# Redesigning a minibinder against a Sushi domain-containing protein

The target is a Sushi domain-containing protein from Nematostella vectensis.

Target sequence: MACGVLASASKASPVPYKDVKCKQYPPPAHGQIVCERRDSSKDVHCRVSCNLYYDFEFLAAPDYICSDLDGKWSTQPAALTLPWPNCKIYTRGEPVP

Starting binder sequence: GSSLKTYRIWAVPSDVLRFRVFVIDRETDALVKALVVDLREYDPDVGLYDEVPVRINIGGRPVVVRLRPSEELNEEVPVPQ

The predicted pose of the binder on its target:
Amino acid sequence: MACGVLASASKASPVPYKDVKCKQYPPPAHGQIVCERRDSSKDVHCRVSCNLYYDFEFLAAPDYICSDLDGKWSTQPAALTLPWPNCKIYTRGEPVP
Amino acid sequence: GSSLKTYRIWAVPSDVLRFRVFVIDRETDALVKALVVDLREYDPDVGLYDEVPVRINIGGRPVVVRLRPSEELNEEVPVPQ
């Protein structure tokens, strides 16, 4: 009998956004959302980014977390704005916020 | 008594030379401050393989973190009280 338990998940497993259990807000305009599951966690971790020459309209969180347990979004660090911002054209001379 | 408090500094690139920087209380995981850093404001001639010292004021104390173009940083930093 062959046993296949030698495979170890040392890397995060991609999760297609359509499979995320929390409310599926639109991905950032002119950007993308990429989600993954880390090890055997019940949480899905999503990151947003903008296309080349774009940047976020307001401060985007570094980590958006969807809990499979309650179906709710949160951020890390906590209490940042939900959902994520859209992306707008960025120029080199724009003021720092 | 102790005179040091540890913060977590998480710098996430939004562009090659621009970062969202989050300062997080290590004990409580609460956001202390957030700012946008453009490496060109510190070194107008920054190259892709350079390391740029960036000064962040935390609780009235200057803290230096070293950022590289496009490279995420997430480190714990002790800061004198």

All the structures and binding outcomes here are computed predictions rather than measurements.

## Round 1: Ile24 to Leu and Glu72 to Arg

The binder takes two substitutions, Ile24 to Leu and Glu72 to Arg. Ile24, on strand 2, rests against target Pro77, while Glu72, in a loop, forms a salt bridge with target Arg47. Set against the target, the variant shows a large loss in predicted affinity, so the starting design remains the running best.

The model cannot place the variant reliably, which leaves no new contacts to read. Putting a positive charge opposite Arg47 is a likely problem, but its effect cannot be separated from that of the leucine.

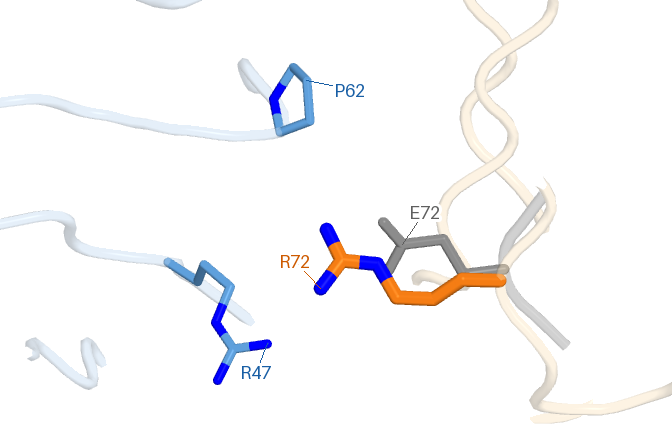
Binder Glu72 to Arg, with the old side chain in gray, the new one in orange, and target Arg47 and Pro62 in blue. In every panel, a dashed line is a polar contact in that particular model; the discussion ignores those that don't recur across predictions.

## Round 2: Arg18 to Leu

Binder Arg18, on strand 2, makes a salt bridge with target Asp55 and lies against target Tyr90. Here it becomes leucine. By the model's reckoning, this is a far weaker binder than the running best.

No dependable binding mode emerges. Leucine is shorter and uncharged, so the probable cost is the pairing with Asp55.

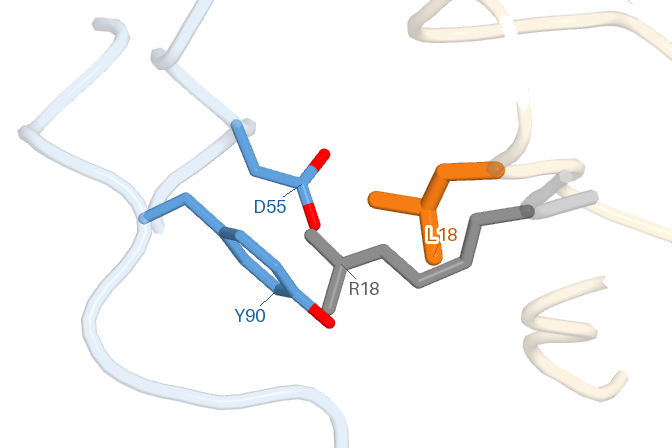
Binder Arg18 to Leu, beside target Asp55 and Tyr90.

## Round 3: Phe22 to Glu

Further along strand 2, binder Phe22 sits against target Leu59, Pro62 and Leu80. The binder with Phe22 to Glu is predicted to underperform the running best by a wide margin.

Its position on the target is uncertain. These target side chains form a nonpolar patch, where a carboxylate would presumably shed water without finding a compensating partner.

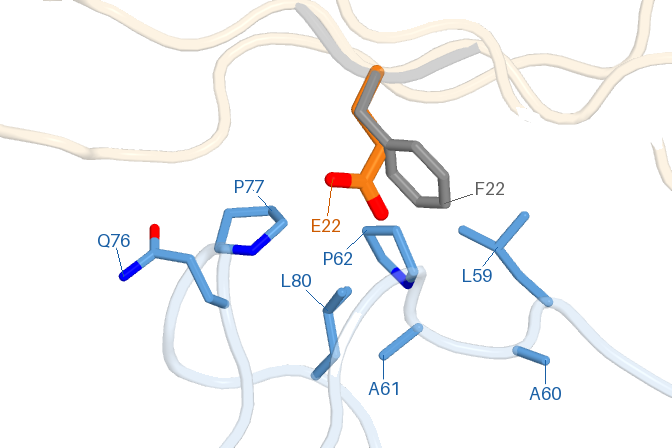
Binder Phe22 to Glu, laid onto the earlier design's pose, among target residues including Leu59, Pro62, Pro77 and Leu80.

## Round 4: Glu72 to Gln

Binder Glu72, the partner of target Arg47, now changes alone, to glutamine. With this substitution, the complex is expected to form much less readily.

The prediction settles on no clear arrangement. Glutamine keeps roughly the size and shape of glutamate, which suggests that the negative charge itself matters here.

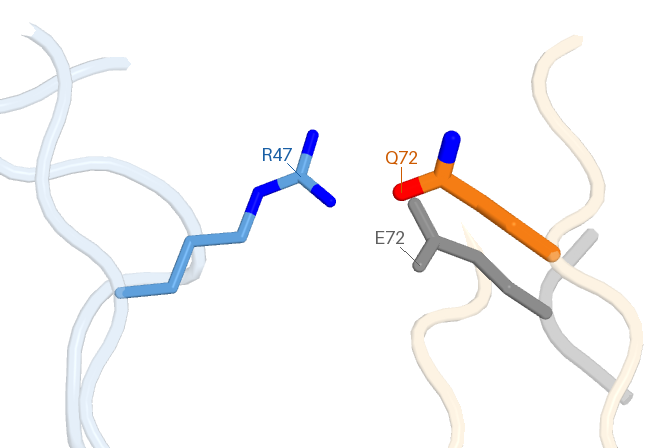
Binder Glu72 to Gln, beside target Arg47.

## Round 5: Arg18 to Phe

Phenylalanine replaces binder Arg18, which contacts target Asp55 and Tyr90. The predicted change in binding is a decrease.

The new contacts cannot be assigned with confidence. An aromatic ring might keep some packing against Tyr90, which would fit a milder loss than with leucine, but it cannot form a salt bridge with Asp55.

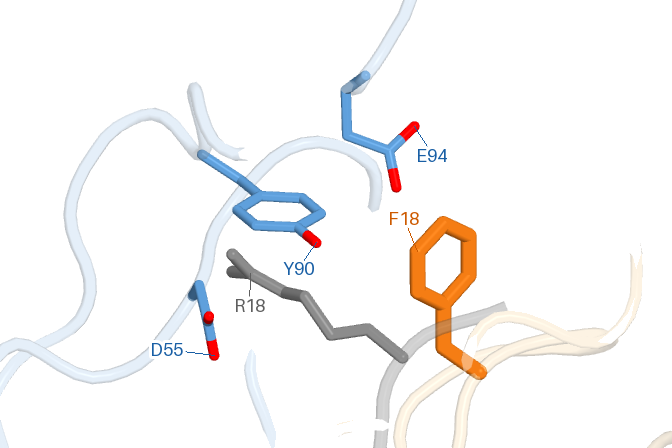
Binder Arg18 to Phe, with target Asp55, Tyr90 and Glu94.

## Round 6: Arg8 to Tyr

Binder Arg8, on strand 1, only grazes target Gln76. Modelled binding by the Arg8 to Tyr variant trails far behind that of the running best.

There is no reliable complex to inspect, and so marginal a contact does not explain so large a loss. The arginine may contribute through its charge or by supporting the binder's own sheet.

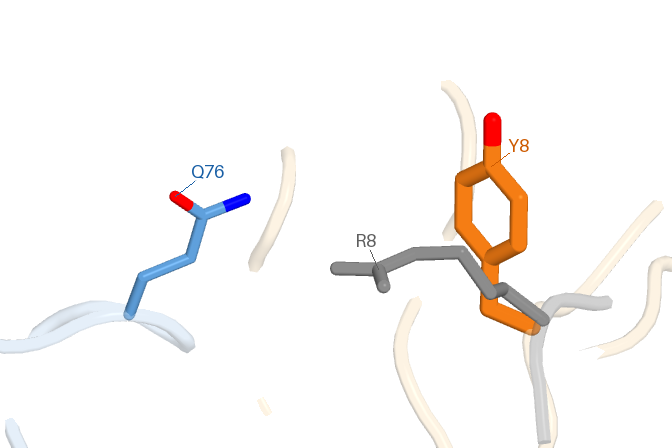
Binder Arg8 to Tyr, near target Gln76.

## Round 7: Arg20 to Leu

Binder Arg20, on strand 2, lies along target Phe56, Leu59 and Ala60 and hydrogen bonds to the target backbone at Ala60 and Ala61. Assessed against the target, the Arg20 to Leu variant shows a large loss in computed affinity.

The model finds no convincing way to dock it. Leucine offers a nonpolar surface but has neither arginine's reach nor its hydrogen bond donors, so it probably loses the grip on the target's main chain.

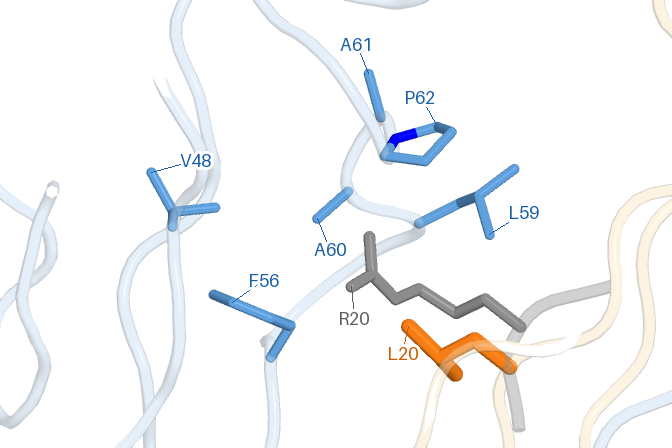
Binder Arg20 to Leu, among target residues including Phe56, Leu59, Ala60 and Ala61.

## Round 8: Leu31 to Ile

Leu31, in a binder loop, touches target Pro77 and is exchanged for its isomer, isoleucine. The model judges this a much weaker binder than the running best.

The interface is left unresolved. Since size and hydrophobicity hardly change, shape is the likely issue: branching at the beta carbon may disturb the loop or its fit against the proline ring.

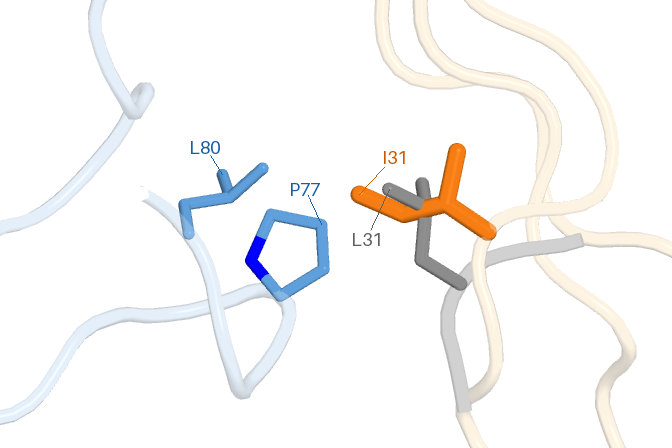
Binder Leu31 to Ile, beside target Pro77 and Leu80.

## Round 9: Leu31 to Val

The same binder leucine, the neighbour of target Pro77, becomes valine. This binder is predicted to underperform the running best.

Its placement is again doubtful. Valine is also beta-branched, consistent with a preference for leucine's shape, though the contacts do not say why it costs less than isoleucine.

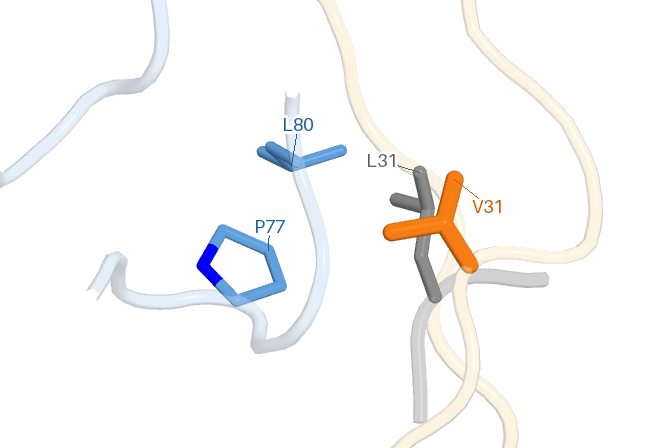
Binder Leu31 to Val, beside target Pro77 and Leu80.

## Round 10: Arg18 to Ala

Binder Arg18, which reaches target Asp55 and Tyr90, is changed to alanine. In the prediction, the complex then forms far less readily.

No trustworthy bound structure results. A methyl group would presumably supply neither the salt bridge nor the packing against the tyrosine.

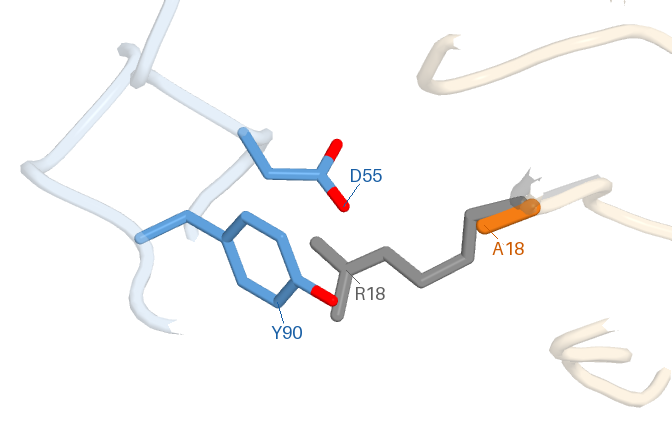
Binder Arg18 to Ala, laid onto the earlier design's pose, with target Asp55 and Tyr90.

## Round 11: Phe22 to Ile

Isoleucine takes the place of binder Phe22, which covers target Leu59, Pro62 and Leu80. The computed effect on binding is a large decrease.

The variant has no well-defined seat on the target. Hydrophobicity alone seems insufficient here, and the patch may need the breadth and reach of the flat ring.

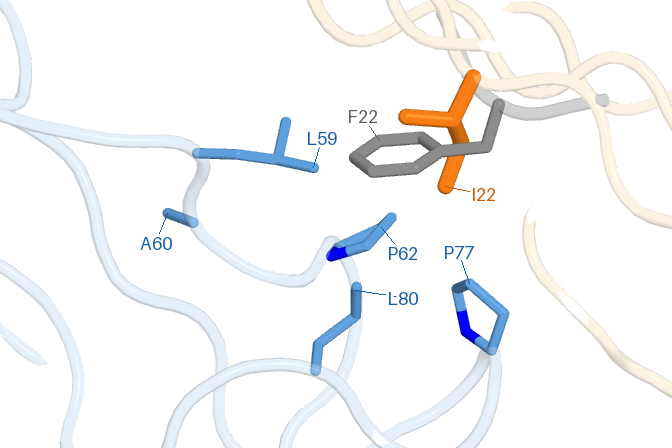
Binder Phe22 to Ile, with target Leu59, Ala60, Pro62, Pro77 and Leu80.

## Round 12: Asp15 to Ser and Glu72 to Leu

Two binder loop positions change, Asp15 to Ser and Glu72 to Leu. Asp15 has no persistent contact with the target, whereas Glu72 pairs with target Arg47. Predicted binding falls short of that of the running best.

Neither new side chain can be located reliably against the target. Losing the salt bridge is a plausible cause, given round 4, but the serine's own effect is unknown.

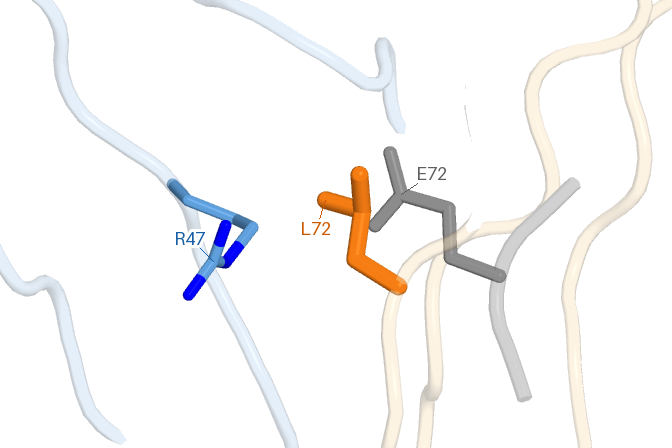
Binder Glu72 to Leu, beside target Arg47.

## Round 13: Val12 to Tyr

Binder Val12, on strand 1, leans on target Pro62. Modelled with the target, the Val12 to Tyr variant shows a large loss in affinity.

How it would bind is unclear. Valine's contact with the proline may leave little spare room, in which case a tyrosine would push the neighbouring surfaces apart.

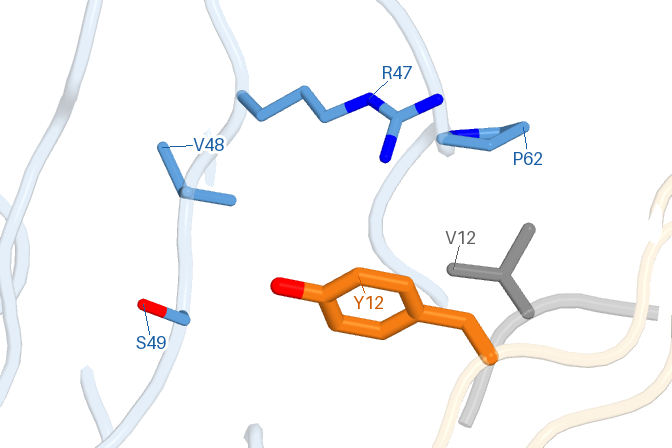
Binder Val12 to Tyr, with target Arg47, Val48, Ser49 and Pro62.

## Round 14: Phe22 to Val

Binder Phe22, over the target's Leu59, Pro62 and Leu80, now becomes valine. By the model's estimate, the variant is a weaker binder than the running best.

It yields no firm picture of the interface. Like isoleucine, valine probably covers too little of the patch, although the smaller penalty for the smaller residue is unexplained.

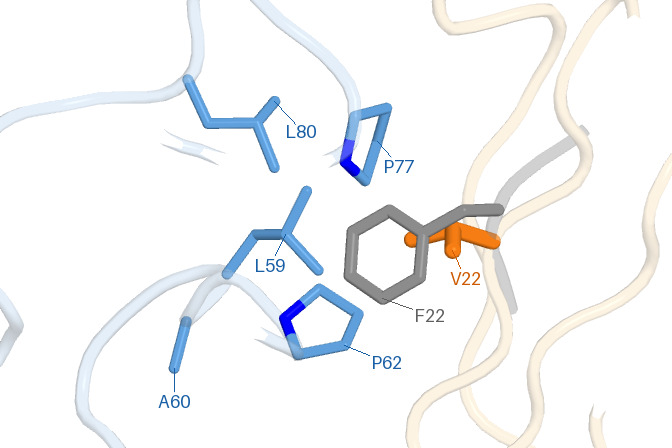
Binder Phe22 to Val, with target Leu59, Ala60, Pro62, Pro77 and Leu80.

## Round 15: Asp15 to Tyr

Binder Asp15, a loop residue with no lasting hold on the target, becomes tyrosine. This binder is predicted to outbind the running best by a wide margin, and the substitution is carried forward.

Tyr15 nestles against target Tyr53, Tyr90 and Pro95. Elsewhere, binder Arg40 loses its contact with target Arg92, which had held like charges close together. The gain could come from the new ring packing, from relief of that repulsion, or from removing a carboxylate in the vicinity of target Asp55 and Glu94.

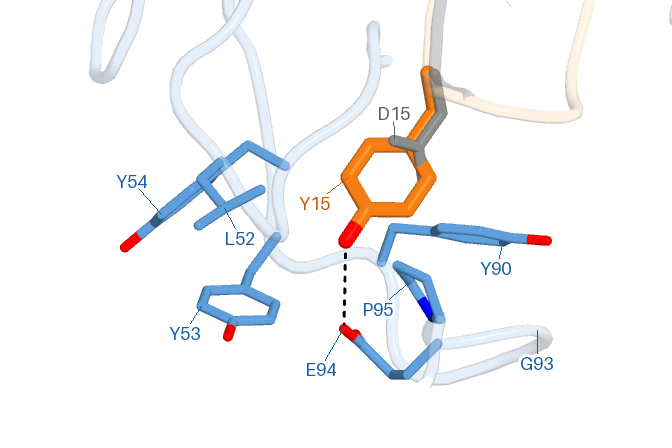
Binder Asp15 to Tyr, among target residues including Tyr53, Tyr90, Glu94 and Pro95.

## Round 16: Ile24 to Phe

In the design carrying Tyr15, binder Ile24, which meets target Pro77, changes to phenylalanine. The complex is expected to form much less readily than with the running best.

The model offers no secure orientation. Aromatic rings often pack well on proline, but this one may be too bulky for a spot shared with binder Leu31.

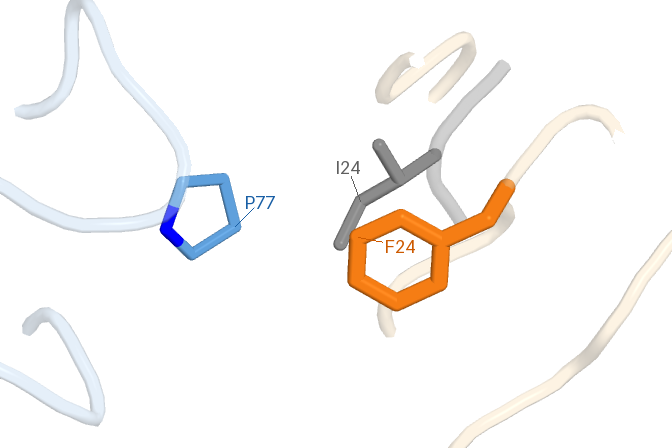
Binder Ile24 to Phe, beside target Pro77.

## Round 17: Arg8 to Ser and Glu72 to Tyr

This round combines Arg8 to Ser and Glu72 to Tyr in the binder. Arg8 brushes target Gln76, and Glu72 holds the salt bridge to target Arg47. The predicted change in binding is a steep decrease.

The complex is too uncertain to show new contacts. Tyrosine cannot replace the charge opposite Arg47, but both positions have already proved sensitive alone, so either substitution could be responsible.

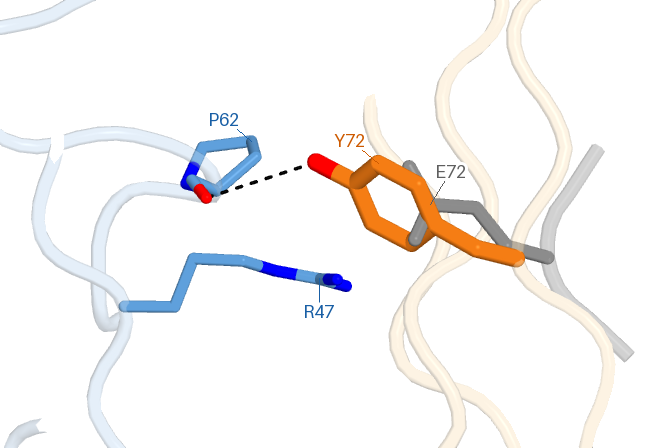
Binder Glu72 to Tyr, with target Arg47 and Pro62.

## Round 18: Tyr15 to Gln and Asp45 to Asn

The binder takes Tyr15 to Gln together with Asp45 to Asn. Tyr15 lies against target Tyr53, Tyr90 and Pro95, while Asp45, also in a loop, has no regular partner on the target. Predicted binding surpasses that of the running best, and both substitutions are kept.

Gln15 hydrogen bonds to the target backbone at Asn51 and Tyr54 and touches target Asp55, so an aromatic ring is apparently not essential here. Asn45 still makes no consistent contact. The new hydrogen bonds may help, as may the removal of a negative charge, but the round cannot apportion the credit.

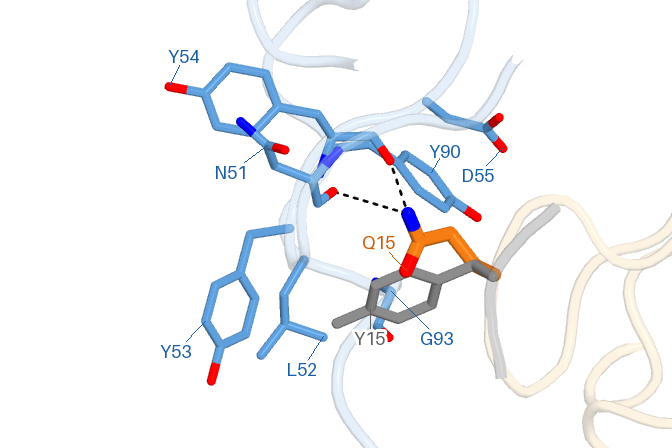
Binder Tyr15 to Gln, among target residues including Asn51, Tyr53, Tyr54, Asp55 and Tyr90.

## Round 19: Asp43 to Asn

Binder Asp43 sits in a loop and makes no sustained contact with the target. Set against the target, the Asp43 to Asn variant shows a gain in predicted affinity and becomes the running best.

Asn43 finds no stable partner either, but contacts shift elsewhere. Binder Gln15 now touches target Leu52, and binder Val16 meets target Tyr53 and Asp55. Meanwhile, binder Ser14 loses a hydrogen bond to Asp55, and Gln15 gives up its bonds to the target backbone. Local contacts do not explain the gain, which may reflect the reduced negative charge or an indirect change in how the binder sits.

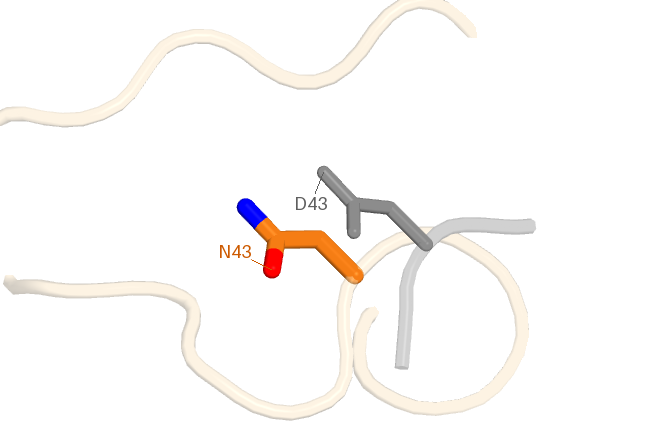
Binder Asp43 to Asn, with no target residue close enough to be drawn.

## The final design

The best design overall comes from round 19. It differs from the start by Asp15 to Gln, Asp43 to Asn and Asp45 to Asn, and it is predicted to bind far better, with a confidently modelled interface.

Final binder sequence: GSSLKTYRIWAVPSQVLRFRVFVIDRETDALVKALVVDLREYNPNVGLYDEVPVRINIGGRPVVVRLRPSEELNEEVPVPQ

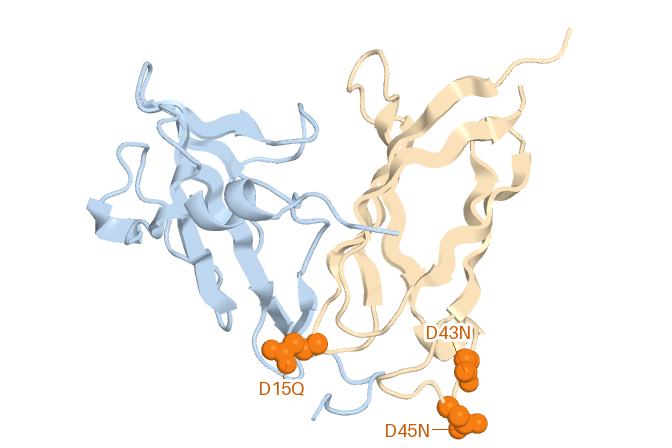
The whole final complex, with the target in pale blue, the binder in pale orange and the side chains that differ from the start as orange spheres.

## What this target wants from a binder

The predictions favor keeping the contact face of binder strand 2 intact. Position 18 wants arginine, for target Asp55 and Tyr90, over leucine, phenylalanine or alanine. Position 20 wants arginine over leucine, probably to reach the target backbone at Ala60 and Ala61. Position 22 wants phenylalanine across the target's Leu59, Pro62 and Leu80 patch, rather than an acid or a smaller branched residue.

Around that core, they favor closely fitted nonpolar side chains: binder Val12 on target Pro62, and binder Ile24 and Leu31 on target Pro77. They disfavor the aromatic replacements tried at 12 and 24, and beta-branching at 31. An acid at binder position 72, facing target Arg47, is preferred, as is binder Arg8 despite its slight contact. Binder Trp10, against both target prolines, and binder Asp38, paired with target Tyr90 and Arg92, also belong to the final interface but are untested.

The room for predicted improvement lies in the binder's loops, where every gain accompanies the replacement of an aspartate by a neutral residue. The predictions favor glutamine or tyrosine at 15, asparagine at 43, and possibly asparagine at 45, which is never tested alone. That preference does not extend to Glu72, whose charge has a partner on the target.